# Mutating a minibinder against a Flavobacterium response regulator

The target is a response regulator from Flavobacterium.

Target sequence: MNKNTIVLVDDDLTINYFHKRLLKIYFDQEFIQTCFNGKQAIDTLLSLNESLDKDDNVTVLLDLNMPVMNGWEFLAEFHSFKTELKFNCSIYIITSSINPEDKKHGVSDFNVSNFFNKPLSKNDVELIFNK

Starting minibinder, 94 residues: MEEEKIKELIEIAKKDSKNVKEISFAKVVRLLASLDLPDGELDDEEAEEILVELFEDMEESYEKVKEKNPDITEEEFAKKFFDNLIKILKSQLQ

This is the structural model for those sequences.
Amino acid sequence: MNKNTIVLVDDDLTINYFHKRLLKIYFDQEFIQTCFNGKQAIDTLLSLNESLDKDDNVTVLLDLNMPVMNGWEFLAEFHSFKTELKFNCSIYIITSSINPEDKKHGVSDFNVSNFFNKPLSKNDVELIFNK
Amino acid sequence: MEEEKIKELIEIAKKDSKNVKEISFAKVVRLLASLDLPDGELDDEEAEEILVELFEDMEESYEKVKEKNPDITEEEFAKKFFDNLIKILKSQLQ
Repeated sequence: MNKNTIVLVDDDLTINYFHKRLLKIYFDQEFIQTCFNGKQAIDTLLSLNESLDKDDNVTVLLDLNMPVMNGWEFLAEFHSFKTELKFNCSIYIITSSINPEDKKHGVSDFNVSNFFNKPLSKNDVELIFNK
Repeated sequence: MEEEKIKELIEIAKKDSKNVKEISFAKVVRLLASLDLPDGELDDEEAEEILVELFEDMEESYEKVKEKNPDITEEEFAKKFFDNLIKILKSQLQ
């Protein structure tokens, strides 16, 4: 089993295409999944929990502004079940504008790994995945 | 997307066009290529791979949008998708 699965969470279809193409420089497409809102992201993580284990890593690249369930709502729901996940799960917020209050909130309340501006650059991807 | 349409788009992308409007589409394909092909010159096989991948993703995306907006045509969707992609790619150029 590949040890690094990536979950892209953004309602913008074009940004998801661009990020997927950027990630494919480093990862096979089968390990890149796209979600269009927080609800799909939760369902995807719970589904992955049926097949992955403690040796596996899942990285969530999370947009904050989405319909149905926004990124903050996703984080609140994720917090309620994250201890049930068998795999290592890291969350990075990808947003159009980073502000200090959101950064504090994400780190202190939800243990978010880092924030990046949308769209990600090749350098951003290399930083996230230690390439 | 049909193979003949893909081949037509490859030819458009490869042309060094004097028409400013056609340059935008060719520029998108070249910018996408630059993400993995730093040497810059785009051969037929590389251009085809980029276009096939792009249009496969666009077809999947169109089907999702059509579920929520059944009146949207492929042409309307494609125009919006390319306009957004150009904005993303321009942000990478500075």

All structures and binding outcomes here are computed predictions, with no affinity measurements behind them.

## Mutant 1: E53D/S61F/N84K

E53D/S61F/N84K is expected to help binding. In binder helix 3, Glu53 forms salt bridges with target Arg21 and Lys24, while the shorter Asp keeps only Lys24. Ser61 contacts target Leu13, and the larger Phe also reaches Tyr17 and Phe36. In helix 4, Lys84 retains Asn's contact with target Thr14 and adds a salt bridge to Asp12. Hydrophobic coverage and charge pairing may both contribute, but their effects are not separated. This mutant becomes the running best.

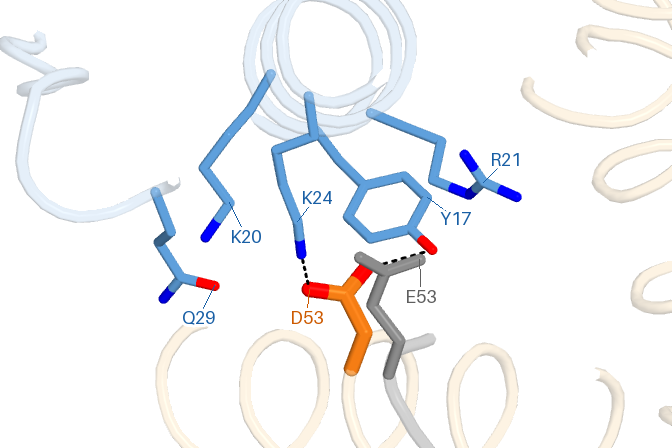
E53D near target Tyr17, Lys20, Arg21 and Lys24, with the old side chain gray, the new one orange and target residues blue. Throughout, dashed lines are the polar contacts of just the one model drawn; the description keeps to bonds found in a majority of the models.

## Mutant 2: Q92E

Q92E is expected to hurt considerably. Gln92, in binder helix 4, rests against target Phe18 and Ser121, whereas the Glu mutant has no reliable placement on the target. The side chains are similar in shape, so a negative charge beside an aromatic ring may be the problem. Gln stays.

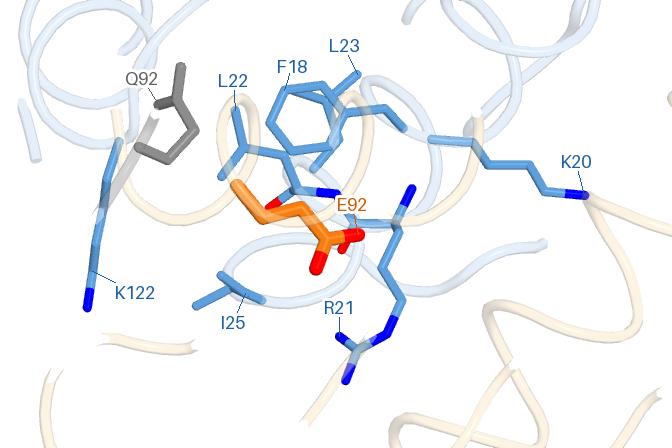
Q92E, overlaid on the earlier pose, with target Phe18, Arg21 and Lys122.

## Mutant 3: L54F/I88L

Together, L54F and I88L are expected to hurt. Binder Phe54 contacts target Tyr17, as Leu did. Leu88 keeps Ile's contacts with target Phe18 and Pro119 and adds Thr14 and Ile15, while binder Asp36 loses target Ile25. The wider reach brings no overall benefit, and the contacts do not clearly explain why. Neither mutation is kept.

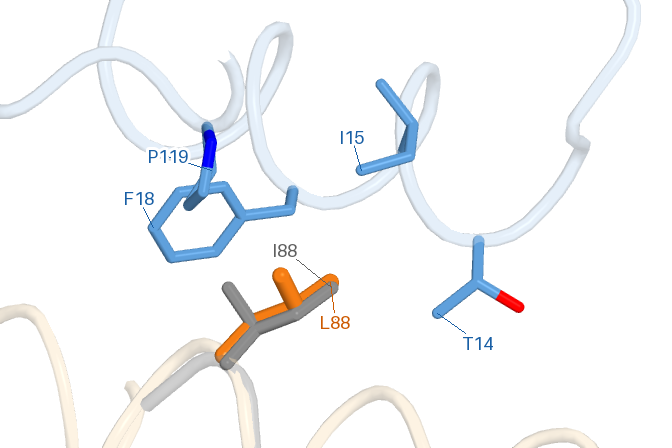
I88L with target Thr14, Ile15, Phe18 and Pro119.

## Mutant 4: L35S/D53L/F81L

L35S/D53L/F81L is expected to hurt badly, and its bound position is uncertain. In the running best, binder Leu35 lies against target Phe18, Asp53 pairs with Lys24, and Phe81 covers Thr14 and Tyr17. The mutations shrink hydrophobic side chains at 35 and 81 and remove the charge at 53. Any of these could be costly, and all are dropped.

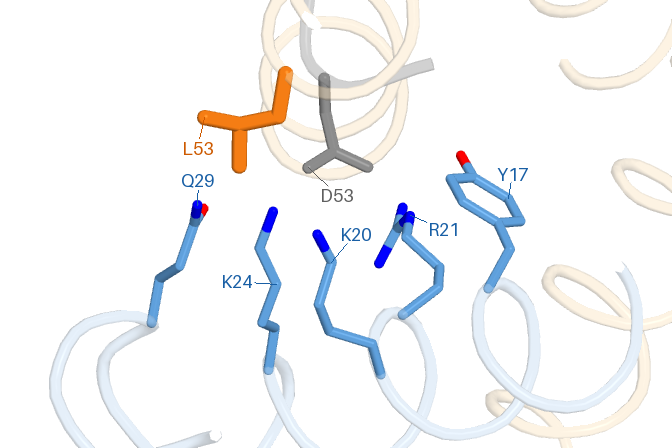
D53L, superimposed on the earlier pose, near target Lys20, Arg21 and Lys24.

## Mutant 5: I88L

On its own, I88L is expected to hurt a great deal. Binder Ile88 fits against target Phe18 and Pro119, but with Leu the complex cannot be placed dependably. These residues are isomers, which suggests that the branching of the side chain matters here. Why the penalty is milder alongside L54F is unclear. Ile remains.

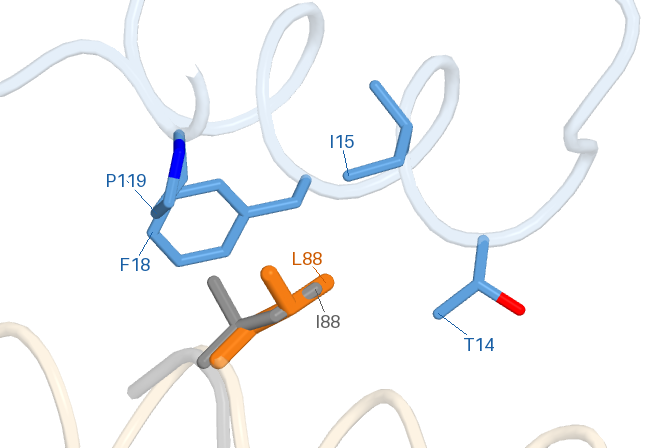
I88L beside target Thr14, Ile15, Phe18 and Pro119.

## Mutant 6: F81S

A large loss is predicted for F81S: it is expected to hurt. Phe81, in binder helix 4, covers target Thr14 and Tyr17, and the Ser mutant has no well-defined binding mode. A small polar side chain probably cannot replace the ring's packing surface, so Phe is retained.

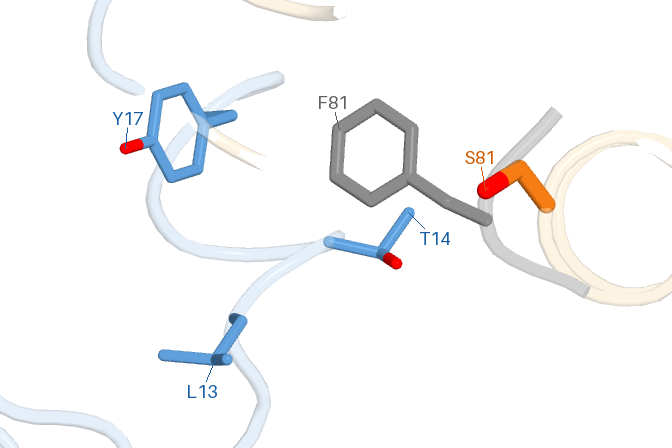
F81S with target Leu13, Thr14 and Tyr17.

## Mutant 7: D57N

D57N is expected to hurt severely. Asp57, in binder helix 3, touches target Tyr17 and forms a salt bridge with Lys20. Asn is similar in size but neutral, and its mutant docks ambiguously. The amide may suit this spot poorly, though that does not establish that a charge is required. The running best stands.

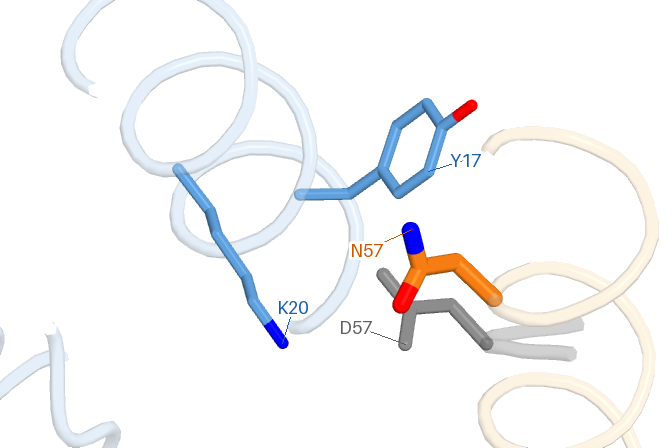
D57N next to target Tyr17 and Lys20.

## Mutant 8: K64R/Q92E

The K64R/Q92E pair is expected to hurt substantially. Binder Lys64 lies against target Phe36, and Gln92 against Phe18 and Ser121, but the mutant's contacts are too uncertain to read. Q92E alone already carries a large penalty, so this says little about Arg64. The pair is discarded.

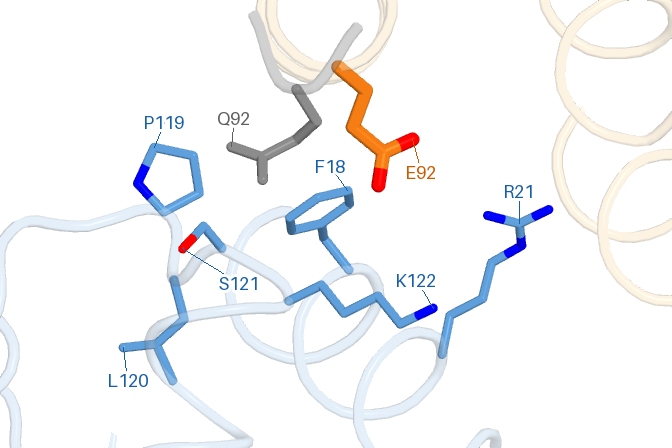
Q92E with target Phe18, Pro119, Ser121 and Lys122.

## Mutant 9: V20T

V20T is expected to hurt sharply, leaving the complex poorly defined. Binder Val20 sits in a loop and makes no consistent contact with the target, so the interface does not explain the result. Replacing a methyl with a hydroxyl might disturb the binder's own packing. Val stays.

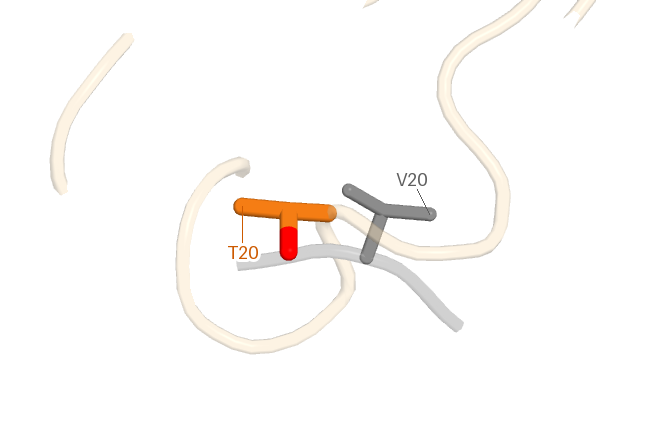
V20T, with no target residue near enough to show.

## Mutant 10: D53E

The reversion D53E is expected to hurt greatly. Binder Asp53 pairs with target Lys24, while the Glu mutant finds no convincing bound arrangement. Glu keeps the charge and forms salt bridges in the starting design, so its extra length seems unfavorable specifically in a binder carrying Phe61 and Lys84. Asp is kept.

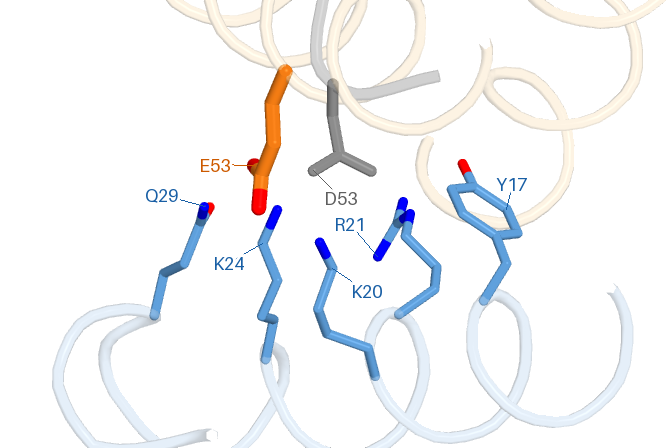
D53E, mapped onto the earlier pose, with target Lys20, Arg21 and Lys24.

## Mutant 11: L32Y/L54I/K84D

L32Y/L54I/K84D is expected to hurt by a wide margin. In binder helix 2, Leu32 contacts target Tyr17, whereas Tyr32 contacts Arg21. Ile54 preserves Leu's contact with target Tyr17. Asp84 still touches target Thr14 but loses the salt bridge to Asp12, which it could now repel. Binder Leu35 also loses target Phe18. Both charge and packing may be responsible, and none of the mutations carries forward.

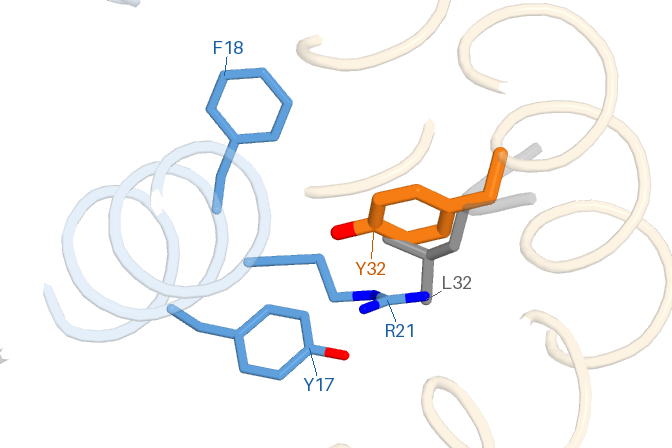
L32Y with target Tyr17, Phe18 and Arg21.

## Mutant 12: D36P/K64R

D36P with K64R is expected to hurt. Asp36, in binder helix 2, rests on target Ile25, which Pro only grazes. Arg64 meets target Phe36 just as Lys does. Proline lacks a backbone NH and can distort a helix, making it the likelier cause, although it is not tested alone. The running best is unchanged.

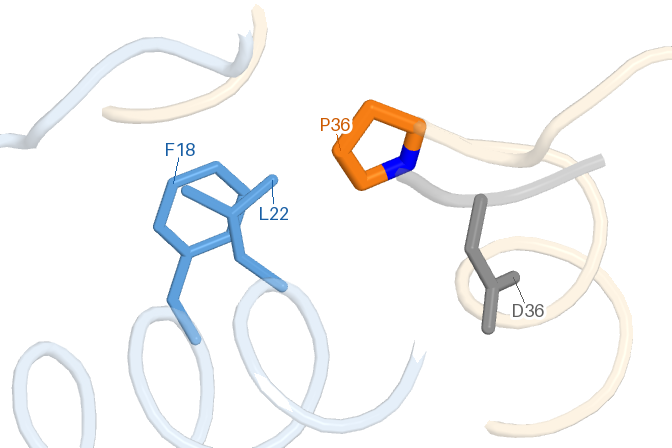
D36P near target Phe18 and Leu22, with the earlier binder overlaid on the new pose.

## Mutant 13: I50N

I50N is expected to hurt heavily, with no trustworthy model of the complex. Ile50, in binder helix 3, only brushes target Arg21, and so light a contact hardly explains the loss. The polar Asn may instead weaken packing within the binder. Ile is retained.

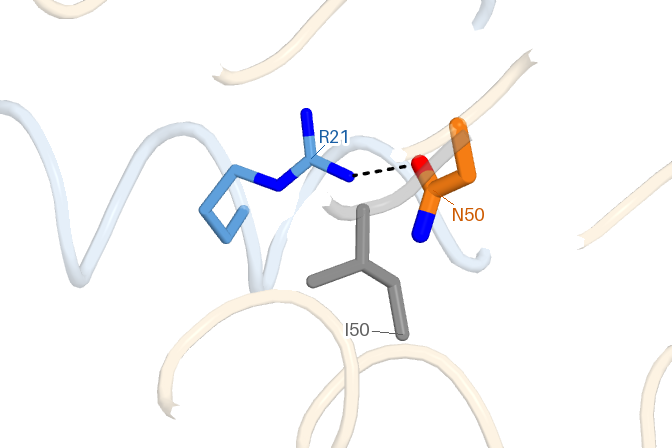
I50N beside target Arg21.

## Mutant 14: D57S/K64R

D57S/K64R is expected to help. Binder Ser57 keeps Asp's contact with target Tyr17 but gives up the salt bridge to Lys20, and Arg64 keeps Lys's contact with target Phe36. Meanwhile, binder Asp53 gains a salt bridge to target Arg21.

The bridge from position 57 is therefore dispensable here, and its loss alone seems an incomplete explanation for D57N. The small Ser may let neighboring side chains settle differently, but neither mutation is isolated. Both enter the running best.

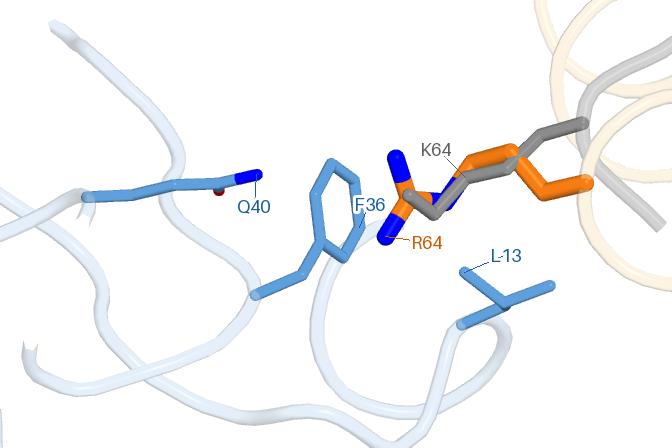
K64R with target Leu13, Phe36 and Gln40.

## Mutant 15: E75K

E75K is expected to help. Neither Glu nor Lys at this position in binder helix 4 contacts the target consistently, and elsewhere binder Leu32 loses its contact with target Tyr17. The contacts do not explain the gain, which might reflect altered electrostatics within the binder. Lys75 joins the running best.

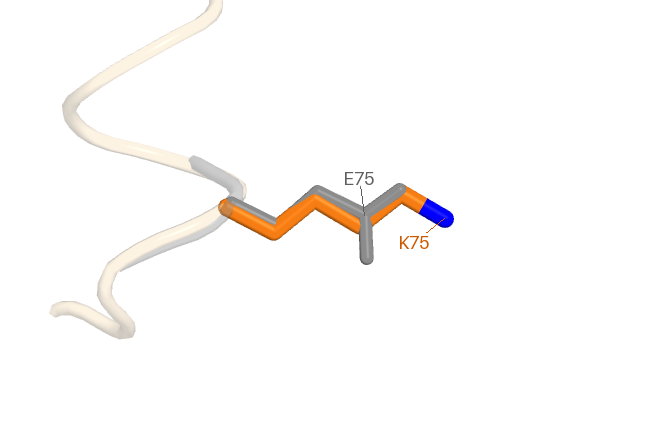
E75K, with no target residue close enough to appear.

## Mutant 16: I88M/Q92L

I88M/Q92L is expected to hurt markedly. Binder Ile88 and Gln92 flank target Phe18, also touching Pro119 and Ser121 respectively, and replacing them leaves the docking unresolved. Met is unbranched and flexible, while Leu lacks Gln's polar amide. This patch appears to need more than hydrophobicity, and both mutations are dropped.

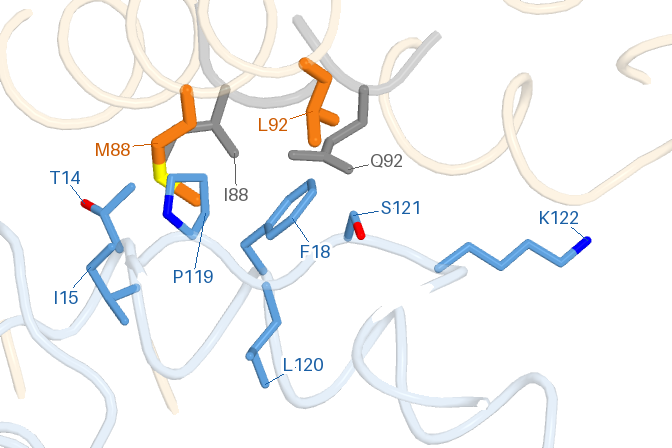
I88M/Q92L with target Ile15, Phe18, Pro119 and Ser121.

## Mutant 17: D36P/F77Y/Q92E

D36P/F77Y/Q92E is expected to hurt considerably, and no dependable interface emerges. Beforehand, binder Asp36 touches target Ile25, Gln92 touches Phe18 and Ser121, and Phe77 in helix 4 has no lasting target contact. The earlier Q92E result could account for the loss, leaving the effects of Pro36 and Tyr77 unknown. None is kept.

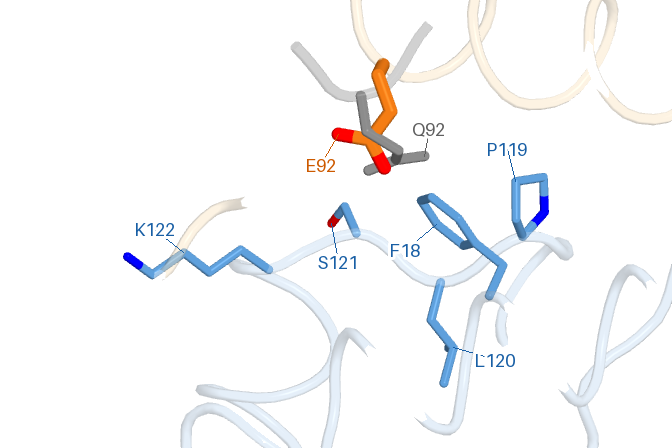
Q92E near target Phe18, Ser121 and Lys122.

## Mutant 18: K15R

K15R is expected to hurt badly. Binder Lys15 lies in a loop without persistent target contacts, and Arg preserves its charge, yet the mutant's position on the target becomes uncertain. The contacts offer no explanation. Lys stays.

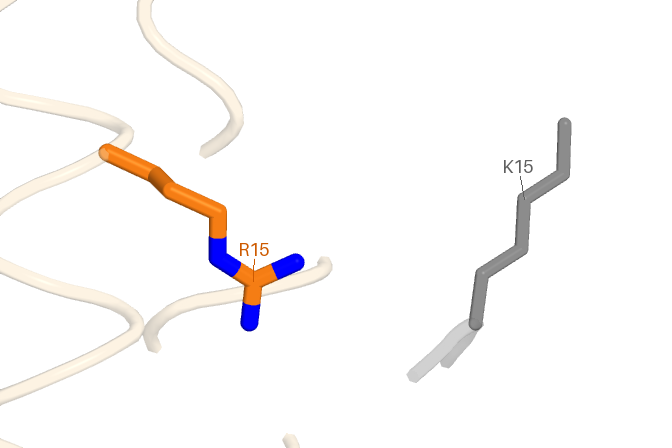
K15R, overlaid on the earlier pose, with no target residue in range.

## Mutant 19: I12V/F77Y/Q92E

I12V/F77Y/Q92E is expected to hurt severely, with no reliable bound structure. Neither Ile12, in binder helix 1, nor Phe77 regularly touches the target. Q92E again puts a charge where Gln meets target Phe18 and Ser121, which may be sufficient cause and masks the other mutations. All are discarded.

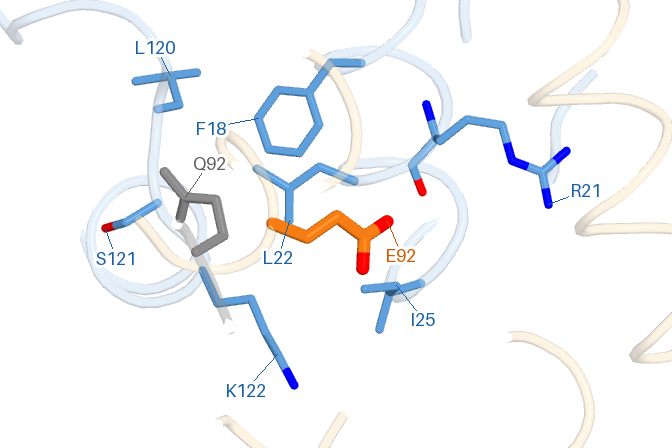
Q92E, superimposed on the earlier pose, with target Phe18, Arg21, Ser121 and Lys122.

## What the target wants from a binder

The overall best is mutant 15, carrying E53D/D57S/S61F/K64R/E75K/N84K. Its interface is modelled with confidence, and it is predicted to bind far better than the starting design.

Final sequence: MEEEKIKELIEIAKKDSKNVKEISFAKVVRLLASLDLPDGELDDEEAEEILVDLFESMEEFYERVKEKNPDITEKEFAKKFFDKLIKILKSQLQ

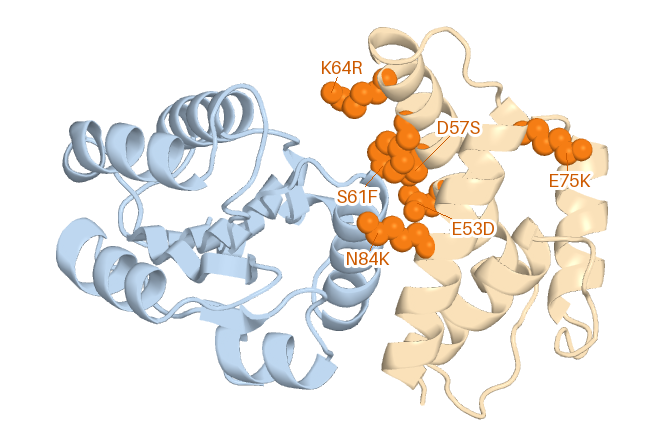
The final complex, with the target pale blue, the binder pale orange and side chains that differ from the start as orange spheres.

The predictions favor hydrophobic coverage of target Tyr17 and Phe18. Binder Leu54, Phe61, Phe81 and Leu85 surround Tyr17, along with the small Ser57. Binder Leu35, Leu85, Ile88, Leu89 and Gln92 gather around Phe18. Single mutations support a large ring at 81, Ile over Leu at 88 and a neutral amide over an acid at 92. At one edge, binder Phe61 and Arg64 cover target Leu13 and Phe36, though each arrives with other mutations.

Around this core, the models favor complementary charges. Binder Glu49 pairs with target Arg21 and Lys24. Binder Asp53, preferred over Glu where they are directly compared, pairs with target Lys20 and Arg21 and hydrogen-bonds to Tyr17. Binder Lys84 meets target Asp12. From helix 2, Leu32 and Asp36 rest on target Arg21 and Ile25, and Leu35 forms a backbone hydrogen bond with target Lys122.

The predictions argue against Asn57, Ser81, Leu88 and Glu92 in the binder and, less directly, against Pro36 and Asp84. They also favor Lys15, Val20, Ile50 and Lys75, although these binder residues have little or no target contact. Even chemically conservative swaps can bring large predicted losses, both at the interface and away from it.